# Binder mutations at the surface of a cupin type-2 domain

The target, a cupin type-2 domain-containing protein: MTTTHTISNLDDADDLAPGFGMADMGEARFPREALGAERVGLGHYLMRPGRRVGFGHRHDVSEEIYLVLAGSGRFKLDDEIVDVGPRDMVYCPPATVREWEAGPDGMEVLAFGGHAENESHMDPGFWPAD

The starting design, an 86-residue minibinder: MRDLYDLLSEEHKEAYQQIVDKFKEIKPDWSVDLYISDDGKPVADLIDEDGNVKLRIEGMEYTEDMEDSDMDEFIKGLGFLIMDFL

Predicted starting complex, target first:
């Protein structure tokens, strides 16, 4: 826990996608720990054209909001598939199974929400090929 | 509870090890356990320096005739959910 505020630039955070086997999806940056935040998480995704996350997931506790910063794509939210574009926001209560897919020009997404231990559940096969 | 690592193909061992190596660059005092749970699912646990499980990732039920694509999906999910946890 930090005892004071922190300022940093997202461009200084490492792209973690290659090291975690996700480079074909795009780039992914997660500045929470570098900022010293404990209960709030932040993810920044630069999704390559047409790529999906590759599985659905849900939480036990944490809510999450996704903000599309640029490009377009789709979110699957439980049984529903919706189109999204710049400045659209997607709110997921914890139990909503979610996965997203970039459109033909890619998609930049900011994700923020709660950060909790041992709460995420993978849902493989959630979004079958069209 | 069974050790899942020894059951992985060489390709999946390499993919898993890449993820663990990257994780340990960030969290050198933590560890990752990979096993088959009592109810037959592949599981990865991220364990802190005090032995507490901080993240548990479960896959689909493991069978000996499980297709490579199912294990590919589990390992991909492991990488993503570890990133998301960070």
């Amino acid at each position: 826990m930090t005892t004071t505020h922190t300022i940093s630039n997202l461009d200084d955070a490492d792209d973690l996608a290659p090291g975690f086997g996700m480079a074909d999806m795009g780039e992914a940056r997660f500045p929470r720990e570098a900022l010293g935040a404990e209960r709030v998480g932040l993810g920044h995704y630069l999704m390559r054209p047409g790529r999906r996350v590759g599985f659905g997931h849900r939480h036990d506790v944490s809510e999450e909001i996704y903000l599309v910063l640029a490009g377009s794509g789709r979110f699957k939210l439980d049984d529903e598939i919706v189109d999204v574009g710049p400045r659209d926001m997607v709110y997921c209560p914890p139990a909503t199974v979610r996965e997203w897919e970039a459109g033909p020009d890619g998609m930049e997404v900011l994700a923020f929400g709660g950060h909790a231990e041992n709460e995420s559940h993978m849902d493989p096969g959630f979004w079958p090929a069209d | 509870m069974r050790d899942l690592y020894d059951l992985l193909s060489e390709e999946h061992k390499e993919a898993y090890q890449q993820i663990v190596d990257k994780f340990k660059e960030i969290k050198p005092d933590w560890s990752v356990d990979l096993y088959i749970s009592d109810d037959g699912k592949p599981v990865a646990d991220l364990i802190d320096e005090d032995g507490n499980v901080k993240l548990r990732i479960e896959g689909m039920e493991y069978t000996e005739d499980m297709e490579d694509s199912d294990m590919d999906e589990f390992i991909k999910g492991l990488g993503f959910l570890i990133m998301d946890f960070l």

The site combined a helical patch around the target's Leu16, Phe20 and Met22 with a strand surface bearing Phe55, His57, His59 and Glu64, bordered by the stretch from Glu117 to Pro124. The binder set helix 1 against the helical patch, helix 2 across the middle and strand 3 beside the bordering stretch. All structures and binding outcomes here come from computation, and none was measured.

Each variant was built on and compared with the template, the best design up to that point. Mutated positions always belong to the binder.

## Strand 3 and helix 2

With lysine in place of Leu55, predicted affinity was essentially unchanged. The leucine in strand 3 had only grazed the target's Asn118 and Ser120, and the lysine formed a hydrogen bond to Ser120. Such a bond may gain little where water could serve equally well. The starting design remained the template.

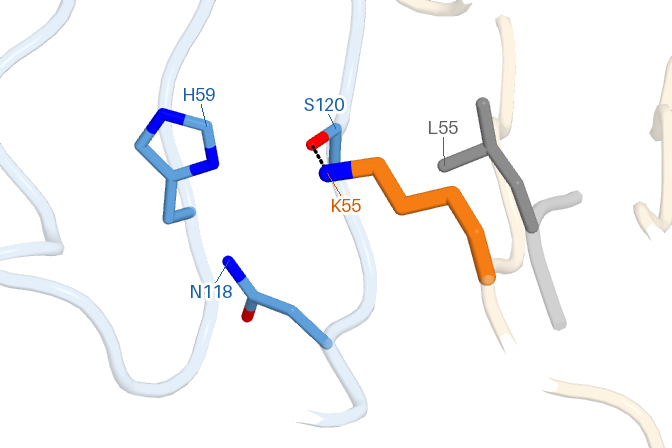
Lysine in place of Leu55 near the target's His59, Asn118 and Ser120, with the old side chain gray, the new one orange and target residues blue. The close-ups each come from a single predicted structure, whose polar contacts are dashed; only those that persist from model to model count as bonds in the text.

Arginine in place of Lys76 increased predicted affinity. The lysine in helix 2 had simply rested on the target's Met22. Arginine kept that contact, reached the target's Val53 and Gly54, formed a salt bridge with Asp24 and hydrogen-bonded to the backbone of Arg52 and Val53. Both side chains are positive, so the gain probably came from the guanidinium group, which can serve an acid and backbone carbonyls at once. This variant became the template.

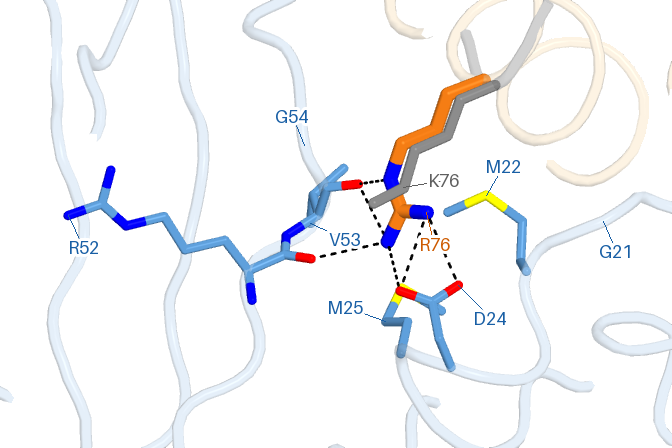
Arginine in place of Lys76, with the target's Met22, Asp24, Arg52, Val53 and Gly54.

A variant combining isoleucine in place of Glu58, leucine in place of Asp70 and lysine in place of Asp84 came out ahead in the prediction. Asp84 in helix 2 had sat close to the target's Glu64, acid against acid. Lysine turned that into a salt bridge, hydrogen-bonded to the target's His57 and His59 and lay against Phe30, although it was also near the positive Arg98.

In strand 3, Glu58 had hardly met the target's Met122, whereas Ile58 paired its backbone with Ser120 and Met122 and leaned on His121. Isoleucine's preference for strands may have helped. Position 70 had no steady target contact with either residue. The gain could not be assigned to any one mutation, and all three entered the template.

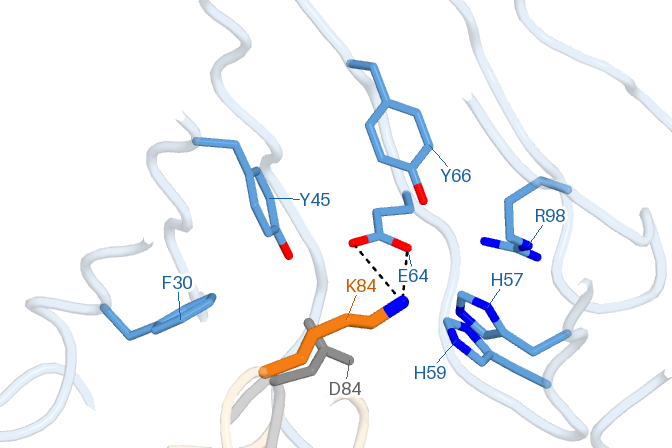
Lysine in place of Asp84, with the target's Phe30, His57, His59, Glu64 and Arg98.

Phenylalanine in place of Leu81 decreased predicted affinity. The ring in helix 2 touched the same target residues as the leucine: Phe55, His57, Ser120 and Met122. Next door, however, the binder's Phe80 lost the target's Met25 and picked up His57. The contacts gave no clear cause, but the larger side chain may have nudged the helix out of its fit. Leu81 was retained.

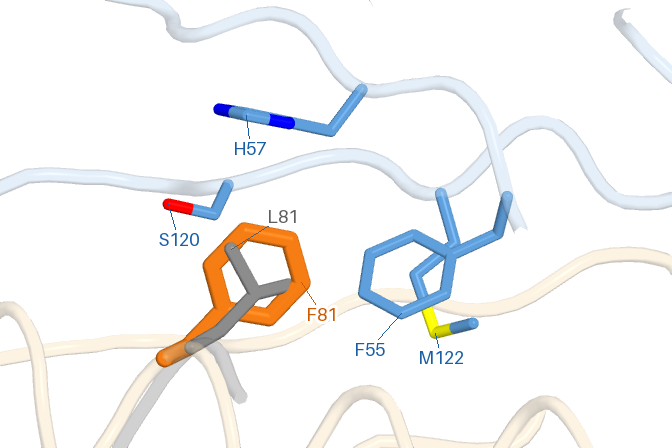
Phenylalanine in place of Leu81, among the target's Phe55, His57, Ser120 and Met122.

## Along the target's Asn118 to Pro124

Lysine in place of Leu55, now tested on the updated template, came out level in the prediction. Leucine here lay against the target's Asn118. Lysine preserved that contact and added hydrogen bonds to Asn118 and Ser120, which again brought no evident benefit. It was not carried forward.

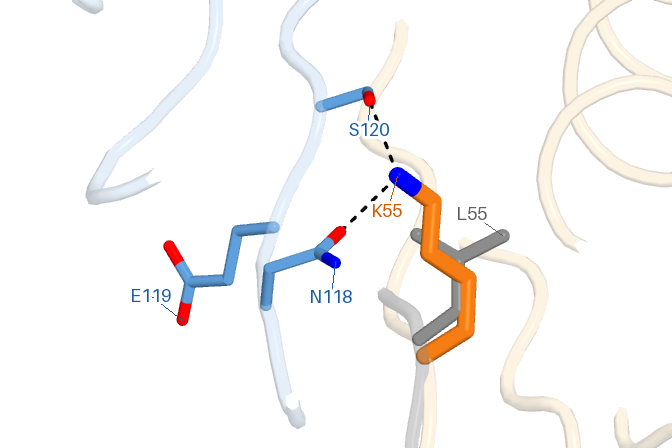
Lysine in place of Leu55, beside the target's Asn118, Glu119 and Ser120.

Predicted affinity held steady with isoleucine in place of Met60. Both residues, in the loop after strand 3, rested on the target's Pro124, suggesting that either nonpolar shape could cover the proline ring. The template kept methionine.

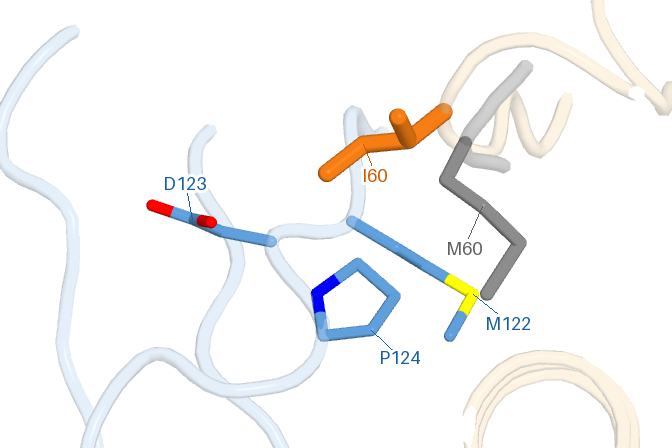
Isoleucine in place of Met60, near the target's Met122, Asp123 and Pro124.

Aspartate in place of Ile57, phenylalanine in place of Glu73 and methionine in place of Gly77 together caused a large decrease in predicted affinity. Ile57 had lain against the target's Met122, while aspartate found no steady partner. Phe73 touched the target's Pro124 as glutamate had, and Met77 pressed on Met122, which glycine had only skimmed.

Strand 3 also lost contacts with the target's Asn118, including a backbone hydrogen bond from the binder's Arg56. A charge in a nonpolar strand position, or added bulk at 77, could have disturbed the pairing, but the effects were not separated. None of these mutations was kept.

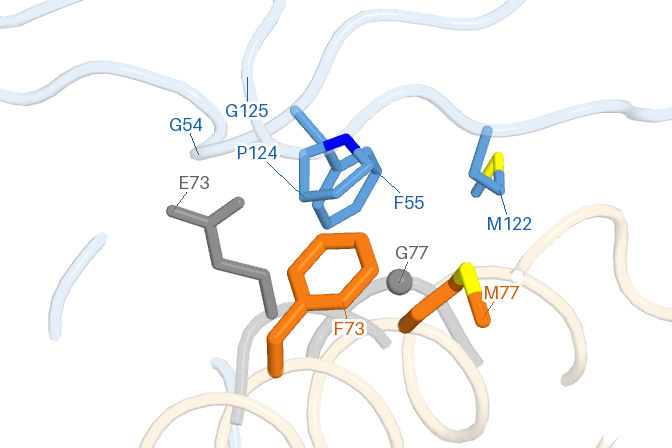
Phenylalanine in place of Glu73 and methionine in place of Gly77, with the target's Phe55, Met122 and Pro124.

## The helical patch and the strand edge

The variant with tryptophan in place of Arg76 fell behind in the prediction. In this template, arginine touched the target's Met22, bridged to Asp24 and hydrogen-bonded to the Val53 backbone, despite the like charge of Arg51 nearby. Tryptophan gave up these interactions and settled against the target's Gly21. A large neutral ring apparently could not replace a charged hydrogen-bond donor, and Arg76 stayed.

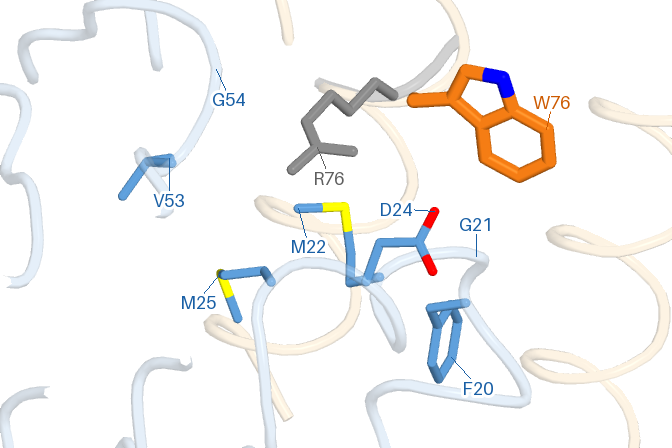
Tryptophan in place of Arg76, with the target's Gly21, Met22, Asp24 and Val53.

Leucine in place of Ile26 made no real difference to predicted affinity. Either isomer in helix 1 covered the target's Leu16 and Phe20, so the position of the branch seemed unimportant. The template was unchanged.

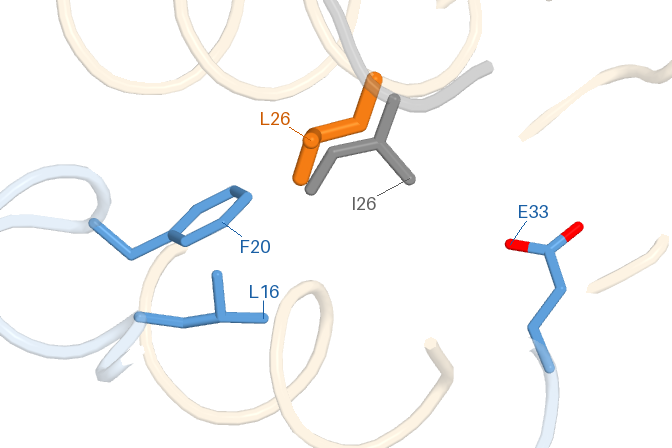
Leucine in place of Ile26, near the target's Leu16, Phe20 and Glu33.

A variant carrying lysine in place of Leu55, serine in place of Gly59 and isoleucine in place of Leu78 finished about even in the prediction. Lys55 traded nonpolar contact with the target's Asn118 for hydrogen bonds to Asn118 and Ser120. Ser59 in the loop and Ile78 in helix 2 only brushed the target, much as their predecessors had made little or no contact.

The binder's Met60 shifted from the target's Pro124 to His121 and Met122, gaining a backbone hydrogen bond, while the binder's Lys54 lost its backbone bond to Asn118. Gains at one end of the strand may have offset losses at the other. The variant was set aside.

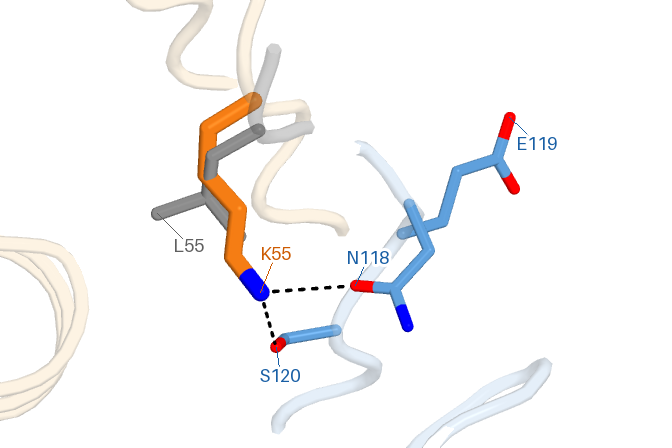
Lysine in place of Leu55, alongside the target's Asn118, Glu119 and Ser120.

## The surface beneath helix 2

Predicted affinity decreased with leucine in place of Lys84. The salt bridge to the target's Glu64 and the hydrogen bonds to His57 and His59 disappeared, and leucine made only glancing contact with those residues, Phe30 and Tyr45. Removing the charge near the target's Arg98 did not compensate. This single mutation showed that Lys84 contributed in the model, probably by carrying an amine into a polar pocket. Lysine was retained.

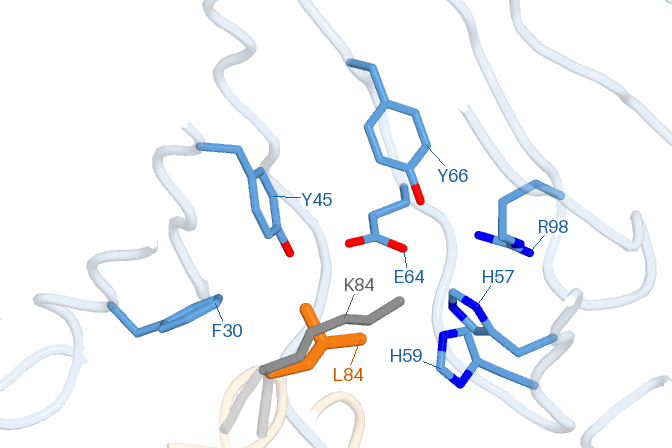
Leucine in place of Lys84, with the target's Phe30, Tyr45, His57, His59 and Glu64.

Tyrosine in place of Leu81 left the design far behind in the prediction. It still met the target's His57, Ser120 and Met122 but lost Phe55, and the binder's Phe80 again let go of Met25. Together with the phenylalanine result, this suggested a space too tight for an aromatic ring, where a hydroxyl added bulk without gaining a hydrogen bond. The template kept leucine.

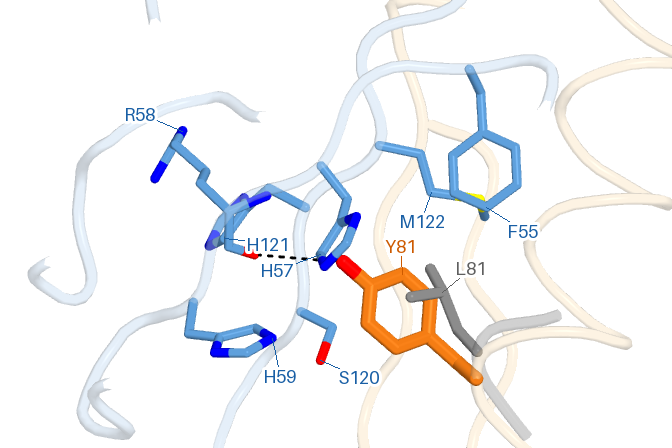
Tyrosine in place of Leu81, with the target's Phe55, His57, Ser120 and Met122.

Combining phenylalanine in place of Lys27, lysine in place of Arg76 and phenylalanine in place of Leu86 decreased predicted affinity. Phe27, in the loop after helix 1, touched the target's Glu33 but could not keep the lysine's salt bridge. Lys76 retained only the target's Met22, losing Asp24 and the Val53 backbone.

At the C-terminus, Phe86 kept the target's Phe20, added Leu16 and made backbone bonds with Arg32 and Glu33, while the binder's Ile26 lost Leu16 and Phe20. The decline agreed with the earlier advantage of arginine over lysine at 76, though the other mutations may have contributed. The set was dropped.

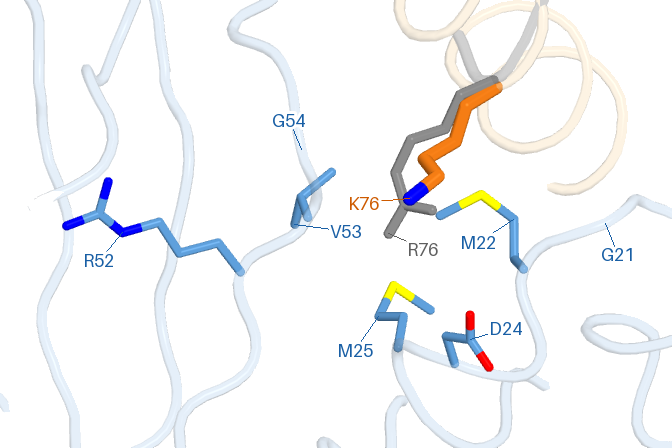
Lysine in place of Arg76, with the target's Met22, Asp24, Arg52 and Val53.

With glutamine in place of Phe80, the design came out behind in the prediction. The phenyl ring had nestled among the target's Met22, Met25, Tyr45, Val53, Phe55 and Trp100. Glutamine gained a hydrogen bond to Tyr45 but no longer reached Met25 or Trp100. That bond was probably poor compensation for underfilling a largely hydrophobic pocket, and Phe80 remained.

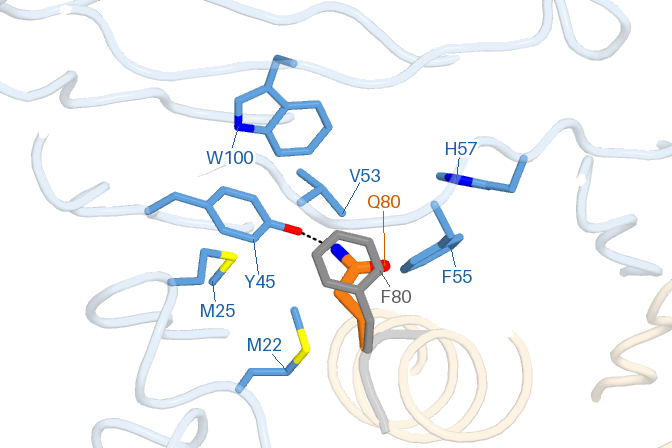
Glutamine in place of Phe80, among the target's Met22, Met25, Tyr45, Val53, Phe55 and Trp100.

## Helix 1, helix 2 and the loop before strand 3

Tyrosine in place of Lys22 left predicted affinity about where it was. Like lysine, it lay over the target's Gly19 and Phe20. It also reached Leu16, but the binder's Ile26 lost that same contact, so coverage may simply have been redistributed. It was not adopted.

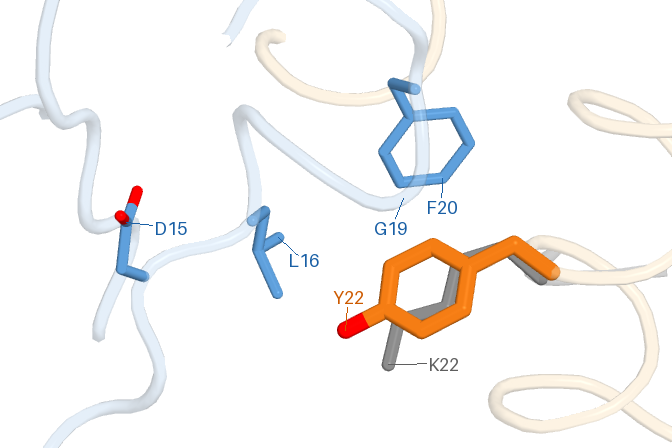
Tyrosine in place of Lys22, near the target's Leu16, Gly19 and Phe20.

The prediction was much the same with alanine in place of Gly77. The added methyl in helix 2 firmed up faint contacts with the target's Phe55 and Met122, while the binder's Ile57 lost Met122. There seemed to be room for a methyl, but no net reward, and glycine stayed.

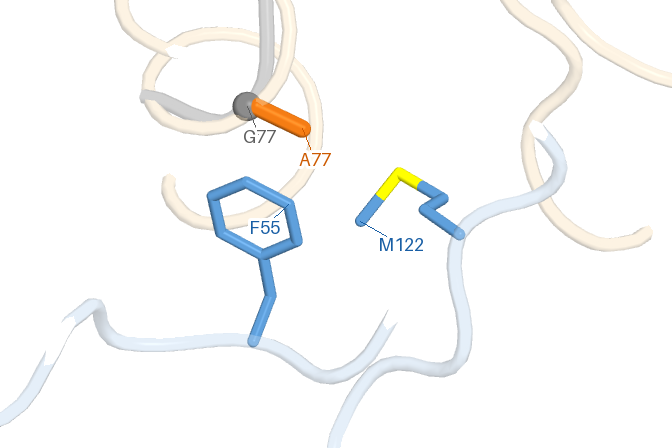
Alanine in place of Gly77, beside the target's Phe55 and Met122.

Isoleucine in place of Val53 had no appreciable effect on predicted affinity. Both side chains, in the loop before strand 3, scarcely reached the target's Glu117, leaving an extra carbon little to act on. The template stood.

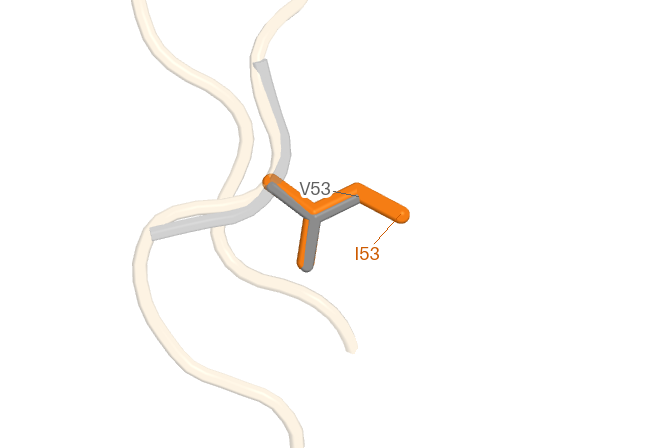
Isoleucine in place of Val53, with no target residue close enough to be drawn.

Predicted affinity decreased sharply with tyrosine in place of Arg56, histidine in place of Glu73 and phenylalanine in place of Lys84. Tyr56 preserved the backbone pairing with the target's Asn118 and Ser120 and the contact with Glu119. His73 kept the target's Pro124 and added a hydrogen bond to the Gly54 backbone.

Phe84 lay against the target's Phe30 and Glu64, without the salt bridge or the bonds to the histidines. Given the leucine result at 84, an uncharged ring against that acid was a plausible cause, though its share was not isolated. The mutations were discarded.

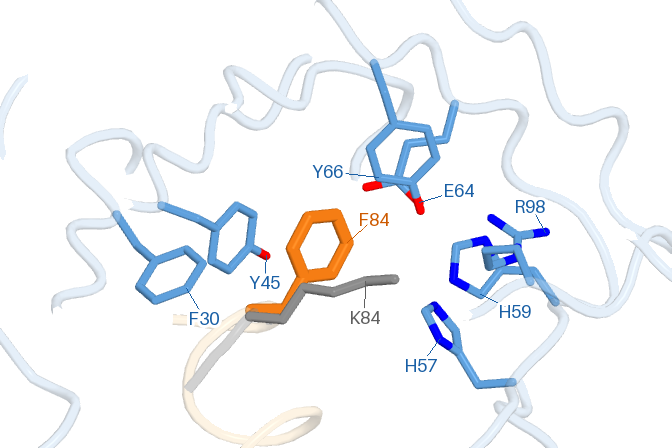
Phenylalanine in place of Lys84, with the target's Phe30, His57, His59 and Glu64.

Asparagine in place of Lys22, threonine in place of Glu73 and arginine in place of Leu81 jointly put the design behind in the prediction. Asn22 kept the target's Gly19 and Phe20 and added a hydrogen bond to the Gly19 backbone. Thr73 kept the target's Pro124 and gained Phe55.

Arg81 hydrogen-bonded to the target's Ser120 but abandoned Phe55, His57 and Met122, and the binder's Leu86 lost its backbone bond to Arg32. A poor fit at 81 would agree with the other bulky replacements there, although this variant could not establish it. The template was retained.

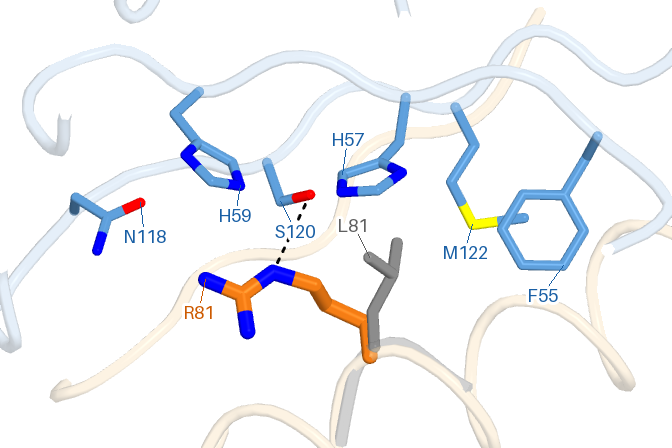
Arginine in place of Leu81, with the target's Phe55, His57, Ser120 and Met122.

## The whole interface

The best design carried isoleucine in place of Glu58, leucine in place of Asp70, arginine in place of Lys76 and lysine in place of Asp84. It came out far ahead of the start in the prediction, with a confidently modelled interface.

Its sequence: MRDLYDLLSEEHKEAYQQIVDKFKEIKPDWSVDLYISDDGKPVADLIDEDGNVKLRIIGMEYTEDMEDSLMDEFIRGLGFLIMKFL

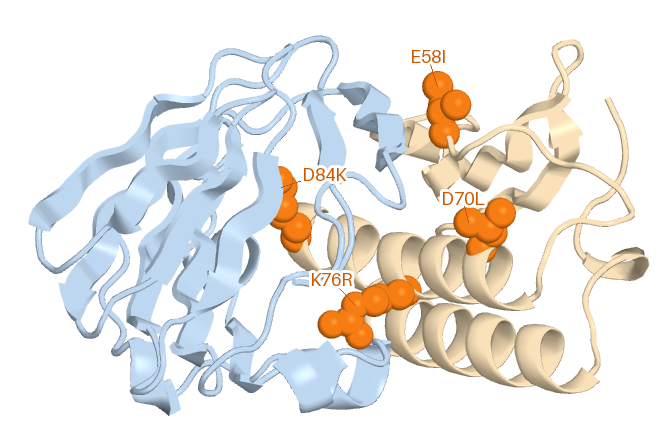
The final complex, with the target pale blue, the binder pale orange and the side chains that differ from the start shown as orange spheres.

The predictions favored a helix 2 that matched the target pocket by pocket. Binder position 80 did better with phenylalanine than glutamine in the hydrophobic hollow by the target's Phe55 and Trp100. Position 81 favored a compact aliphatic leucine. On either side, the preferred residues were positive hydrogen-bond donors: arginine at 76 for the target's Asp24 and Val53 backbone, and lysine at 84 for its Glu64, His57 and His59.

The best model also paired the backbone of binder residues 54, 56 and 58 with the target's Asn118, Ser120 and Met122. It covered the target's Phe20 with the binder's nonpolar Ile19, Phe23, Ile26, Ile82 and Met83, though most of these were never varied. The single mutations tried at binder positions 22, 26, 53, 55, 60 and 77 were tolerated without predicted gain.

The predictions argued against aromatic rings at 81, lysine or tryptophan at 76 and nonpolar residues at 84. Less directly, they disfavored an acid at 84 and the combination of aspartate at 57 with bulkier residues at 73 and 77. They also gave no reason to trade a well-filled hydrophobic pocket for an added hydrogen bond.